# Substitutions in a minibinder against the minor structural protein

This site on the minor structural protein poses a mixed chemical problem. Tyrosine rings and aliphatic side chains lie beside charged groups and glycine-rich loops, so a binder has to cover nonpolar surface while compensating any polar groups it shields from water. The binder here is a helical minibinder of 68 residues. All structures and outcomes below are model predictions, and experiments could show something different.

Target sequence: MGHTVGNGQCYAASAEYSGYLGGCGLGAGTKYGFSHVVGDTSSAADIGSSYDWKAVGWKVIFNPSYNQLVTGAIVNIKRGGQWGTGWTVDAVYGHTGIIYGLSGGKIQTYEQNAEQGQIIAKYNRIYFNSSIASIVIPPK

Starting binder: QNRDKLSYYSKFIQIIFEIFLDAFGFETAEEALRSFRRNSARDGLSSEDKRSFEAIIRILMAQRAAAN

Predicted complex (target, then binder):
């Protein structure tokens, strides 16, 4: 199967996004490899803390409230966090995606390896208090 | 038609740049390209890669303009 925890397609989508936009190298088999690593890289939940994002001009917000969310951010969901109706993300590795919209108390995301399988798809996620470990924000 | 031009590039690259453009809401190709050039200067992308990614940005922005 094309999905592996910690280096699965969700992590890979955020890795390509980061790499193409001048962020940290998140590995996951991308040509950017790993760069600016300062912690354990095995879990998508930890992306905000595993890399020195400030060294590449990106901002990190841990445990963000809804009002702190911004479009274009990589969003990283806690291990076992509630992410969408009836979905609890992986208890060891969490989940990650990219925010493209914020309306109606919901979060519009592009995600890979979510309910629609091994494709990048659009989702409209309900914000659950305490589900988000961090967001990582590229400079505009 | 613009989708046919994009078939030259891998699907993942196209989707990444669609996310970039949707997320920042750029109004013109020039605005998007300025942002990309500023960001890509820091990560050491090859000149060839930068040209390819700028081409993708131009195609996607033209598609968005045509949809209006």
């Amino acid at each position: 199967m094309g999905h592996t925890v910690g280096n699965g397609q969700c992590y890979a989508a955020s890795a390509e996004y980061s790499g193409y936009l001048g962020g940290c190298g998140l590995g996951a088999g991308t040509k950017y490899g790993f760069s600016h690593v300062v912690g354990d890289t095995s879990s998508a939940a930890d992306i905000g803390s595993s890399y020195d994002w400030k060294a590449v001009g990106w901002k990190v917000i841990f445990n963000p409230s809804y009002n702190q969310l911004v479009t274009g951010a990589i969003v990283n969901i806690k291990r076992g966090g509630q992410w969408g109706t009836g979905w609890t993300v992986d208890a060891v590795y969490g989940h990650t995606g990219i925010i493209y919209g914020l309306s109606g108390g919901k979060i519009q995301t592009y995600e890979q390896n979510a309910e629609q399988g091994q494709i990048i798809a659009k989702y409209n996620r309900i914000y659950f208090n305490s589900s988000i470990a961090s967001i990582v924000i590229p400079p505009k | 038609q613009n989708r046919d031009k994009l078939s030259y590039y891998s699907k993942f690259i196209q989707i990444i740049f669609e996310i970039f453009l949707d997320a920042f809401g750029f109004e013109t190709a020039e605005e998007a390209l300025r942002s990309f050039r500023r960001n890509s200067a820091r990560d050491g992308l090859s000149s060839e890669d930068k040209r390819s990614f700028e081409a993708i940005i131009r195609i996607l922005m033209a598609q968005r303009a045509a949809a209006n």

At the start, binder helix 1 lies across target Y17, Y20 and L21 and the neighboring strands. Helix 2 reaches the target's C-terminal P139 and K140, and helix 3 meets target Y20 and K31. Each trial modifies the best design so far, and substitutions carry forward only when they improve on it.

## Trial 1: R38D + F53E

R38D + F53E in the binder is expected to lower affinity for the target. R38 on helix 2 normally hydrogen bonds to the backbone of target K140, and F53 on helix 3 rests against target Y20. The variant has no reliable placement. Aspartate cannot replace arginine as a donor, and glutamate is a poor partner for an aromatic face, so either could be responsible. Both are dropped.

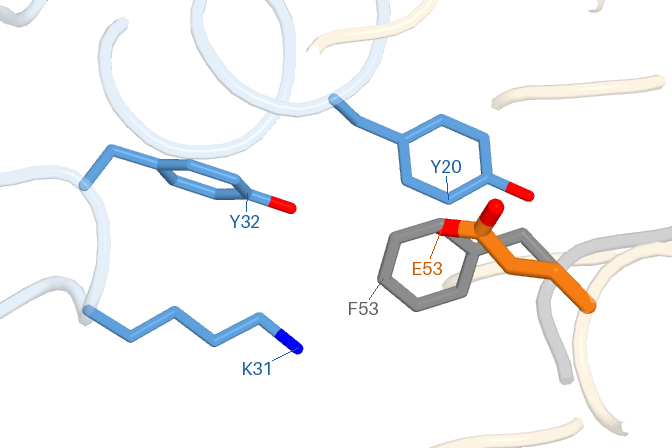
Binder F53E beside target Y20, K31 and Y32, with the old side chain in gray, the new one in orange and target residues in blue. Here and below, any dashes link polar atoms that lie close in one sampled model; the text goes by what most predictions agree on, which may be fewer bonds.

## Trial 2: D22Y

When D22Y is introduced into the starting design, predicted binding declines. D22 on helix 1 lies against target Y100 and hydrogen bonds to target Y110. The variant's bound geometry is uncertain, but a small carboxylate probably suits this spot better than a bulky ring. D22 stays.

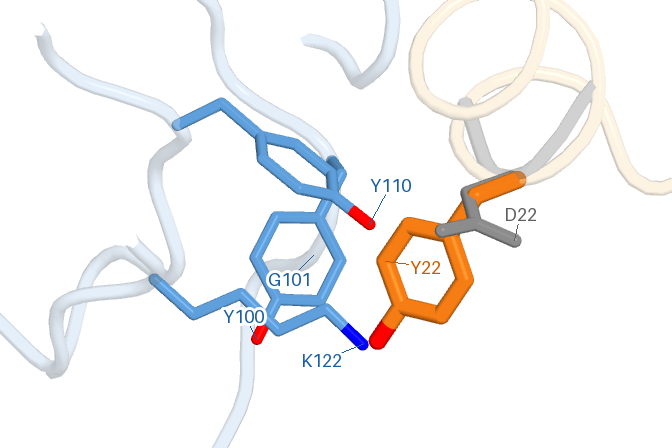
Binder D22Y laid onto the earlier pose, near target Y100, Y110 and K122.

## Trial 3: I16W + S35Q + R42W

With I16W + S35Q + R42W, the complex is predicted to form less readily. I16 on helix 1 nestles among target E16, Y17 and Y20. On helix 2, S35 only grazes target K140, while R42 hydrogen bonds to the backbone of target V56. The new contacts cannot be assigned with confidence. Crowding at position 16 and loss of the arginine's bond are both plausible costs, and the set is discarded.

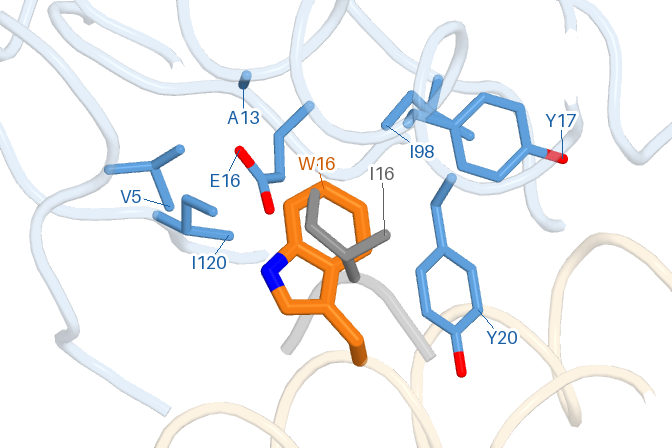
Binder I16W among target residues including E16, Y17 and Y20.

## Trial 4: I16L

When I16L is introduced alone, modelled binding is weakened. No dependable pose shows whether leucine keeps isoleucine's contacts with target E16, Y17 and Y20. The two side chains are equal in size and similarly nonpolar but branch at different carbons, which suggests that shape matters at this helix 1 position. I16 is retained.

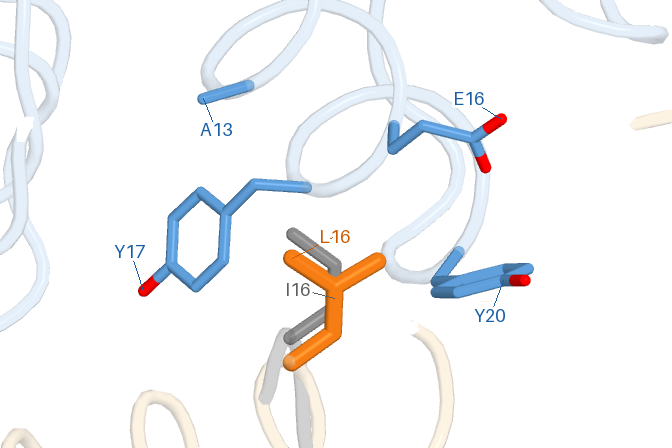
Binder I16L with target A13, E16, Y17 and Y20.

## Trial 5: F26R + R38I + D43E

F26R + R38I + D43E is expected to reduce affinity. Binder loop residues F26 and D43 have no persistent target partner, whereas R38 bonds to the backbone of target K140. An isoleucine side chain cannot make that bond, but with the variant's placement unresolved, the loop substitutions cannot be ruled out as causes. The starting design remains the best so far.

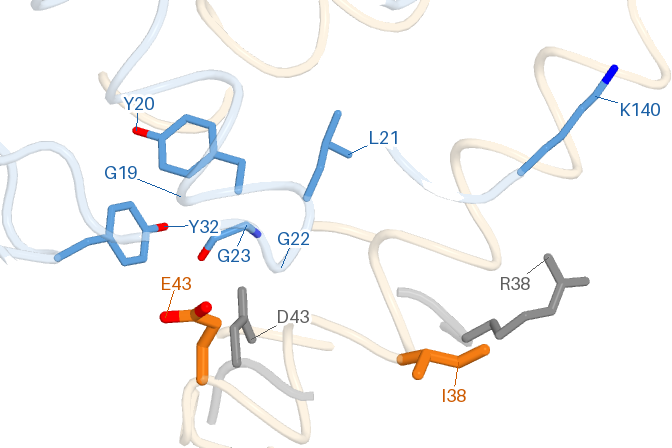
Binder D43E and R38I laid onto the earlier pose, with target G19 through G23, Y32 and K140.

## Trial 6: I16Y + F24I + N39E

When I16Y + F24I + N39E goes into the starting design, computed binding falls. All of these alter the interface: I16 meets the target helix around Y17, F24 on helix 1 covers target G72, P138 and K140, and N39 on helix 2 touches target P139 and hydrogen bonds to its backbone. No trustworthy pose emerges. Disturbed packing or the added charge could explain the decline, and none of the substitutions is kept.

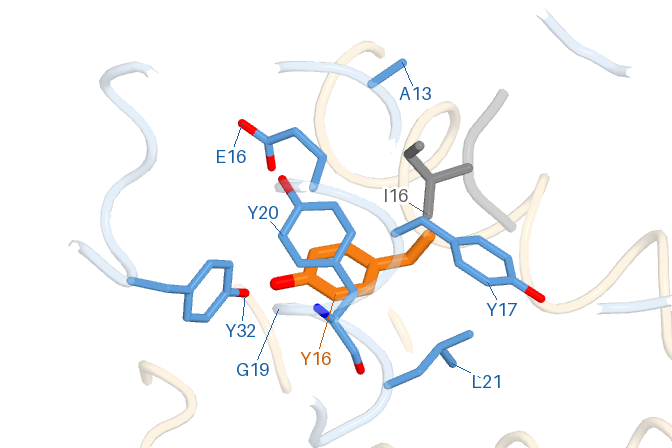
Binder I16Y laid onto the earlier pose, near target E16, Y17, Y20 and L21.

## Trial 7: F12D

With F12D, the complex is predicted to form far more readily. F12 on helix 1 only brushes target I120. Aspartate instead hydrogen bonds to target H3 and the backbone of G6, and lies against V5 and E16. Elsewhere, binder F36 meets target L21, binder L45 meets target G22, and binder D49 gains a hydrogen bond to target Y32.

The likely explanation is that an underused ring gives way to an acceptor suited to the target's N-terminal loop. The gains apparently outweigh having a negative charge close to target E16. F12D is carried forward.

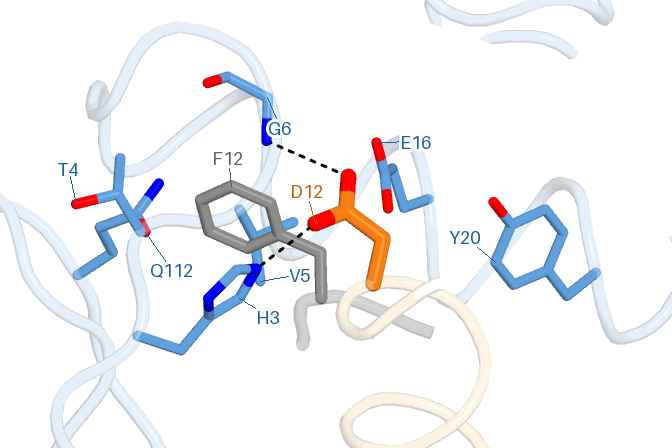
Binder F12D beside target H3, V5, G6 and E16.

## Trial 8: N39L

When N39L is introduced into the F12D design, predicted binding is greatly weakened. Position 39 gives up its contact and backbone hydrogen bond with target P139 and leans on target L21. Other contacts appear, including a salt bridge from binder D22 to target K122, but binder D12 loses target G6 and E16, and binder I13 leaves target Y20. In this background, the new contacts seem not to repay the losses. N39L is set aside.

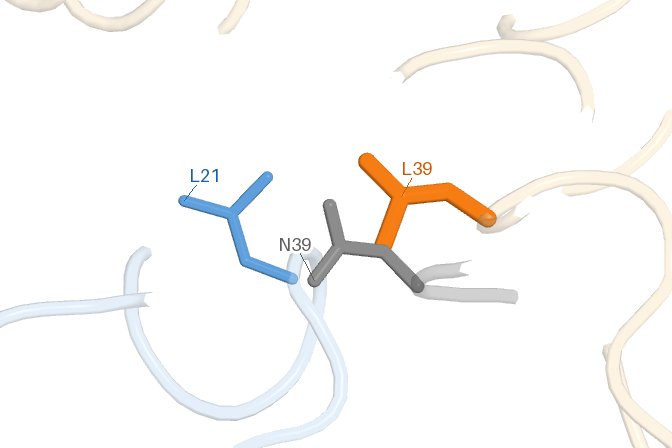
Binder N39L beside target L21, with the old binder laid onto the new pose.

## Trial 9: F26V + N39L

F26V + N39L is expected to lower affinity sharply. Loop position 26 has no lasting target contact with either side chain, and L39 again trades target P139 for L21. The binder shifts, gaining a salt bridge from its E48 to target K31 while losing contacts from D12 to target G6, F17 to target Y20 and A23 to target Y100. F26V does not rescue the leucine, so the F12D design stands.

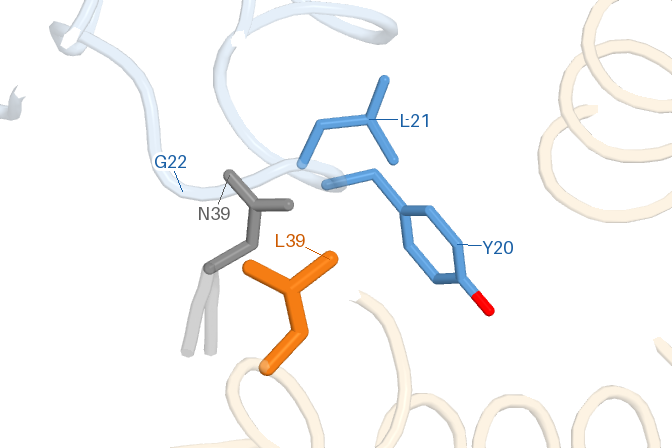
Binder N39L near target Y20, L21 and G22, with the old binder laid onto the new pose.

## Trial 10: D22I + N39E + D49L

When D22I + N39E + D49L enters the best design so far, modelled binding declines steeply. Beforehand, D22 hydrogen bonds to target Y110 and N39 to the backbone of target P139, while D49 on helix 3 pairs with target K31 and bonds to Y32. The variant cannot be placed reliably. Replacing well-partnered carboxylates with hydrocarbons is a likely cost, though N39E may contribute too. The set is dropped.

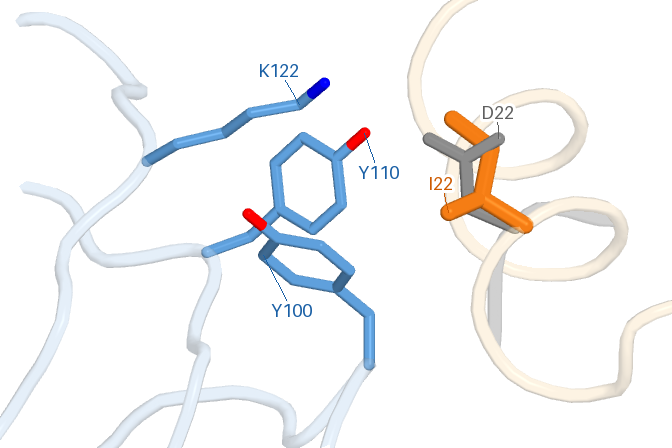
Binder D22I laid onto the earlier pose, with target Y100, Y110 and K122.

## Trial 11: I13V + F17Y + F20I

With I13V + F17Y + F20I, the complex is predicted to form much less readily. On helix 1, I13 and F17 press against target Y20, and F20 against target L21. The variant shrinks positions 13 and 20 and adds a hydroxyl at 17, and its binding mode is uncertain. Poorer nonpolar packing is a reasonable inference, but no single substitution can be blamed. None is retained.

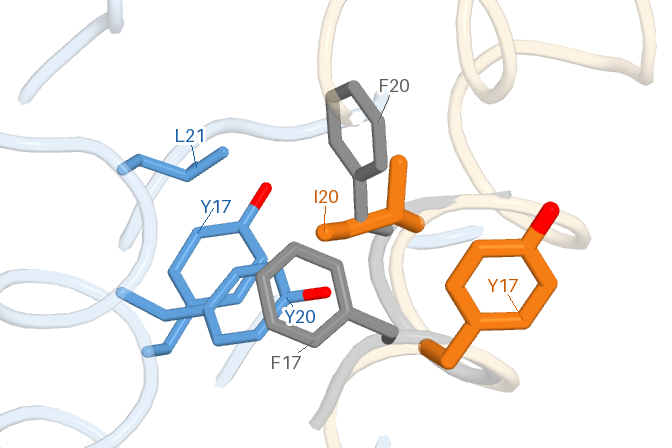
Binder F20I and F17Y with target Y17, Y20 and L21.

## Trial 12: E18L + G44P

When E18L + G44P is introduced, computed binding is severely weakened. Position 18 on helix 1 has no stable target contact before or after, and loop position 44 loses only a glancing touch on target Y32, so local contacts explain little. Farther away, binder D12 loses target G6 and E16, and binder L45 loses target G22. Proline may distort a loop that needs glycine's flexibility, although E18L could also matter. Both are discarded.

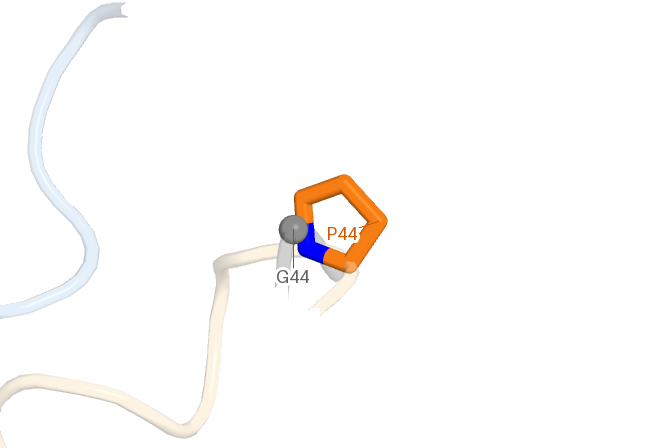
Binder G44P, with no target residue close enough to be drawn.

## Trial 13: N39L + D43R

N39L + D43R is expected to raise affinity. L39 forfeits asparagine's hydrogen bond but now touches both target L21 and P139. In the binder loop, where D43 has no regular partner, R43 hydrogen bonds to the backbones of target G19 and G23 and lies along G19, G22 and Y32. Binder D22 gains a salt bridge to target K122, while the losses include binder R42's bond to target V56.

N39L alone fares much worse in the same parent, so D43R accounts for the reversal, probably because its long side chain brings donors to the target's backbone carbonyls. Whether leucine helps once arginine is present is untested. Both are carried forward.

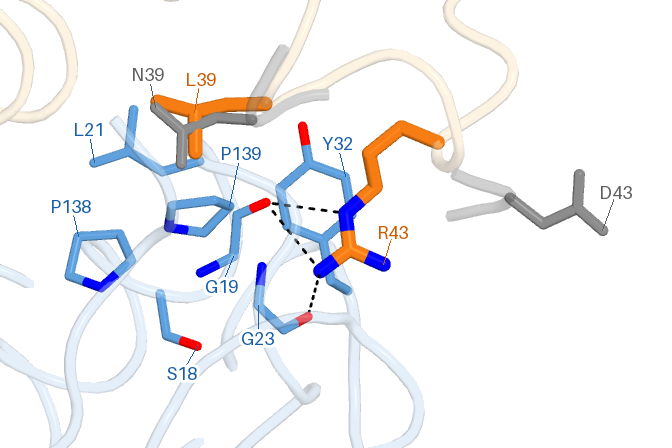
Binder N39L and D43R with target G19, L21, G23, Y32 and P139.

## Trial 14: I13M + F17V + R51A

When I13M + F17V + R51A is added to the new best design, predicted binding improves. M13 keeps isoleucine's contact with target Y20, V17 gives up phenylalanine's, and position 51 on helix 3 has no steady target partner either way. Binder L45 now reaches target Y20 and Y32, and binder R42 regains its bond to target V56, while binder F36 leaves target L21. Repacking around Y20 may explain the gain, but the individual effects cannot be separated. All three are kept.

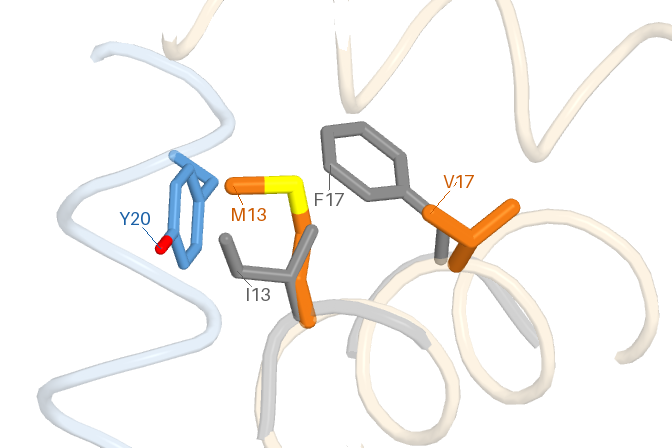
Binder I13M and F17V beside target Y20.

## Trial 15: R38M + R43F

With R38M + R43F, the complex is predicted to form about as readily. M38 replaces the backbone bond to target K140 with packing against P139 and K140. F43 rests on target G22, giving up arginine's bonds to G19 and G23 and its contact with Y32. Nonpolar contact may offset the lost bonds, or the substitutions may have opposing effects. Both arginines stay.

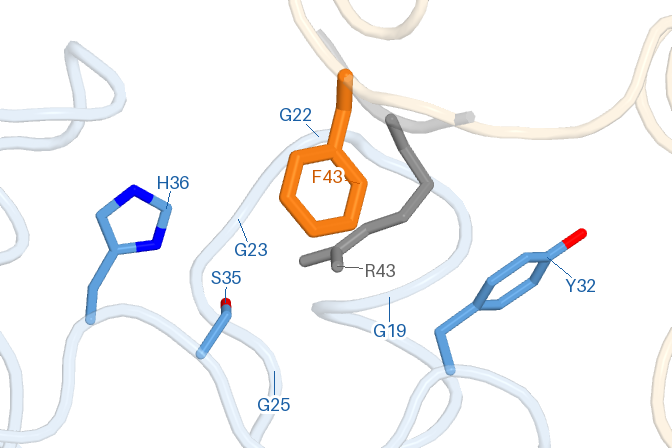
Binder R43F near target G19, G22, G23 and Y32.

## Trial 16: I19W + A23T

When I19W + A23T is introduced, modelled binding is greatly weakened. On helix 1, W19 retains target Y17, I98 and Y110 and adds A13 and I120. T23 keeps the backbone hydrogen bond to target T71 and the contact with Y100, and adds G72. However, binder I15 loses target V5, and binder D22 no longer lies against target Y100. The larger side chains may touch more while keeping their neighbors from seating properly. Neither is adopted.

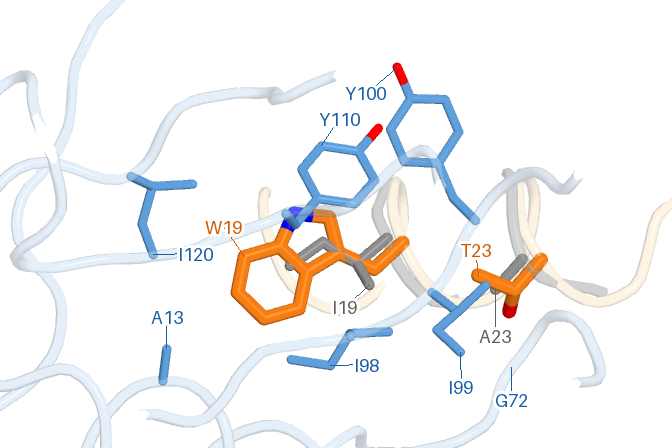
Binder I19W and A23T with target A13, G72, I98, Y100, Y110 and I120.

## Trial 17: R38K

R38K is expected to leave affinity intact. Lysine only skims target K140, without arginine's backbone hydrogen bond, and binder R43 picks up packing against target G19. That bond from helix 2 therefore seems dispensable here, at least with the positive charge preserved. With no clear gain, R38 remains.

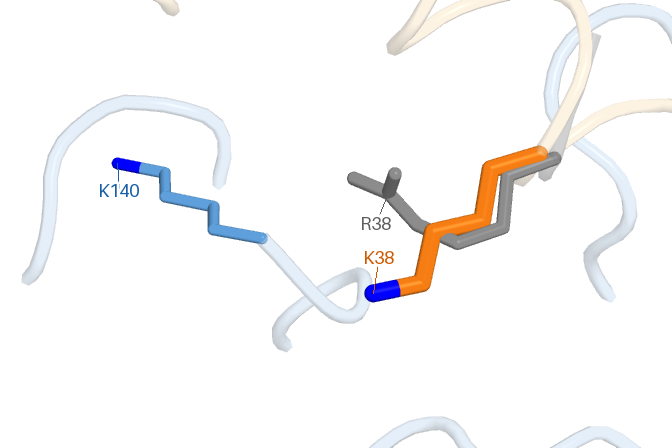
Binder R38K beside target K140.

## Trial 18: K5S + D49N

When K5S + D49N is introduced, predicted binding holds steady. Position 5, in the binder's N-terminal loop, has no consistent target contact in either form. N49 loses the salt bridge to target K31 and only lightly touches K31 and Y32. Binder R43 meanwhile exchanges its bond to target G19 for one to target S35 and settles against G22. The salt bridge may be worth little, or this rearrangement may compensate. Neither substitution is carried forward.

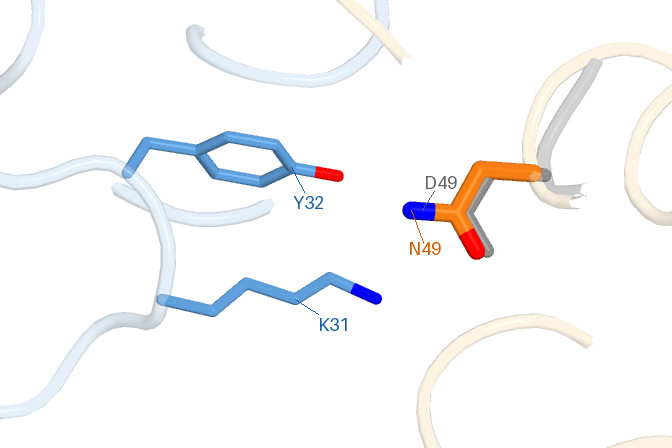
Binder D49N with target K31 and Y32.

## Final design: F12D + I13M + F17V + N39L + D43R + R51A

The overall best is the design from trial 14. It has a confidently modelled interface and is predicted to bind far better than the start.

Final binder: QNRDKLSYYSKDMQIIVEIFLDAFGFETAEEALRSFRRLSARRGLSSEDKASFEAIIRILMAQRAAAN

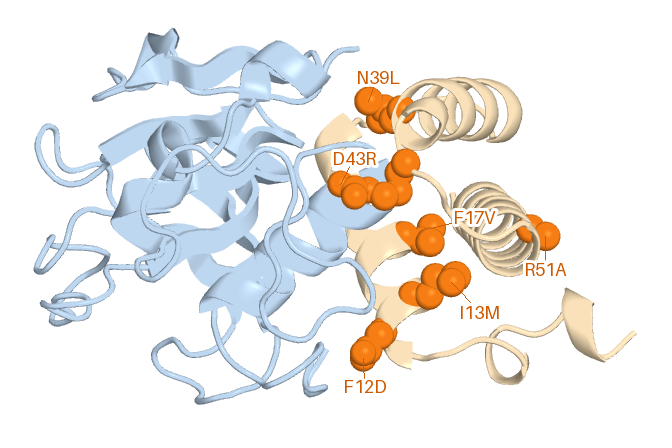
The whole final complex, with the target in pale blue, the binder in pale orange and side chains that differ from the start as orange spheres.

## What this target wants from a binder

The predictions favor a closely fitted nonpolar face on helix 1. Binder M13, I16, I19 and F20 cover target Y17, Y20, L21, I98 and Y110, flanked by binder I15, A23 and F24, while binder L45 and F53 also close around target Y20. Isoleucine is preferred even to leucine at position 16, whereas position 17 need not be aromatic.

Around that face, they favor aspartate over the aromatic alternatives at binder positions 12 and 22. D22 engages target Y110 and K122. D12 brings a large predicted gain, although its initial hydrogen bonds are not evident in the final model and it remains near the like charge of target E16. L39 becomes acceptable when R43 arrives to engage the glycine-rich target loop, though phenylalanine at 43 is later tolerated alongside M38. Binder position 38 also accepts lysine, and position 49 accepts asparagine in combination with K5S.

The predictions argue against N39L alone. With less certainty about individual causes, they also disfavor enlarging positions 19 and 23 together, shrinking 13 and 20 alongside F17Y, making 22 and 49 nonpolar alongside N39E, and combining R38D with F53E or E18L with G44P.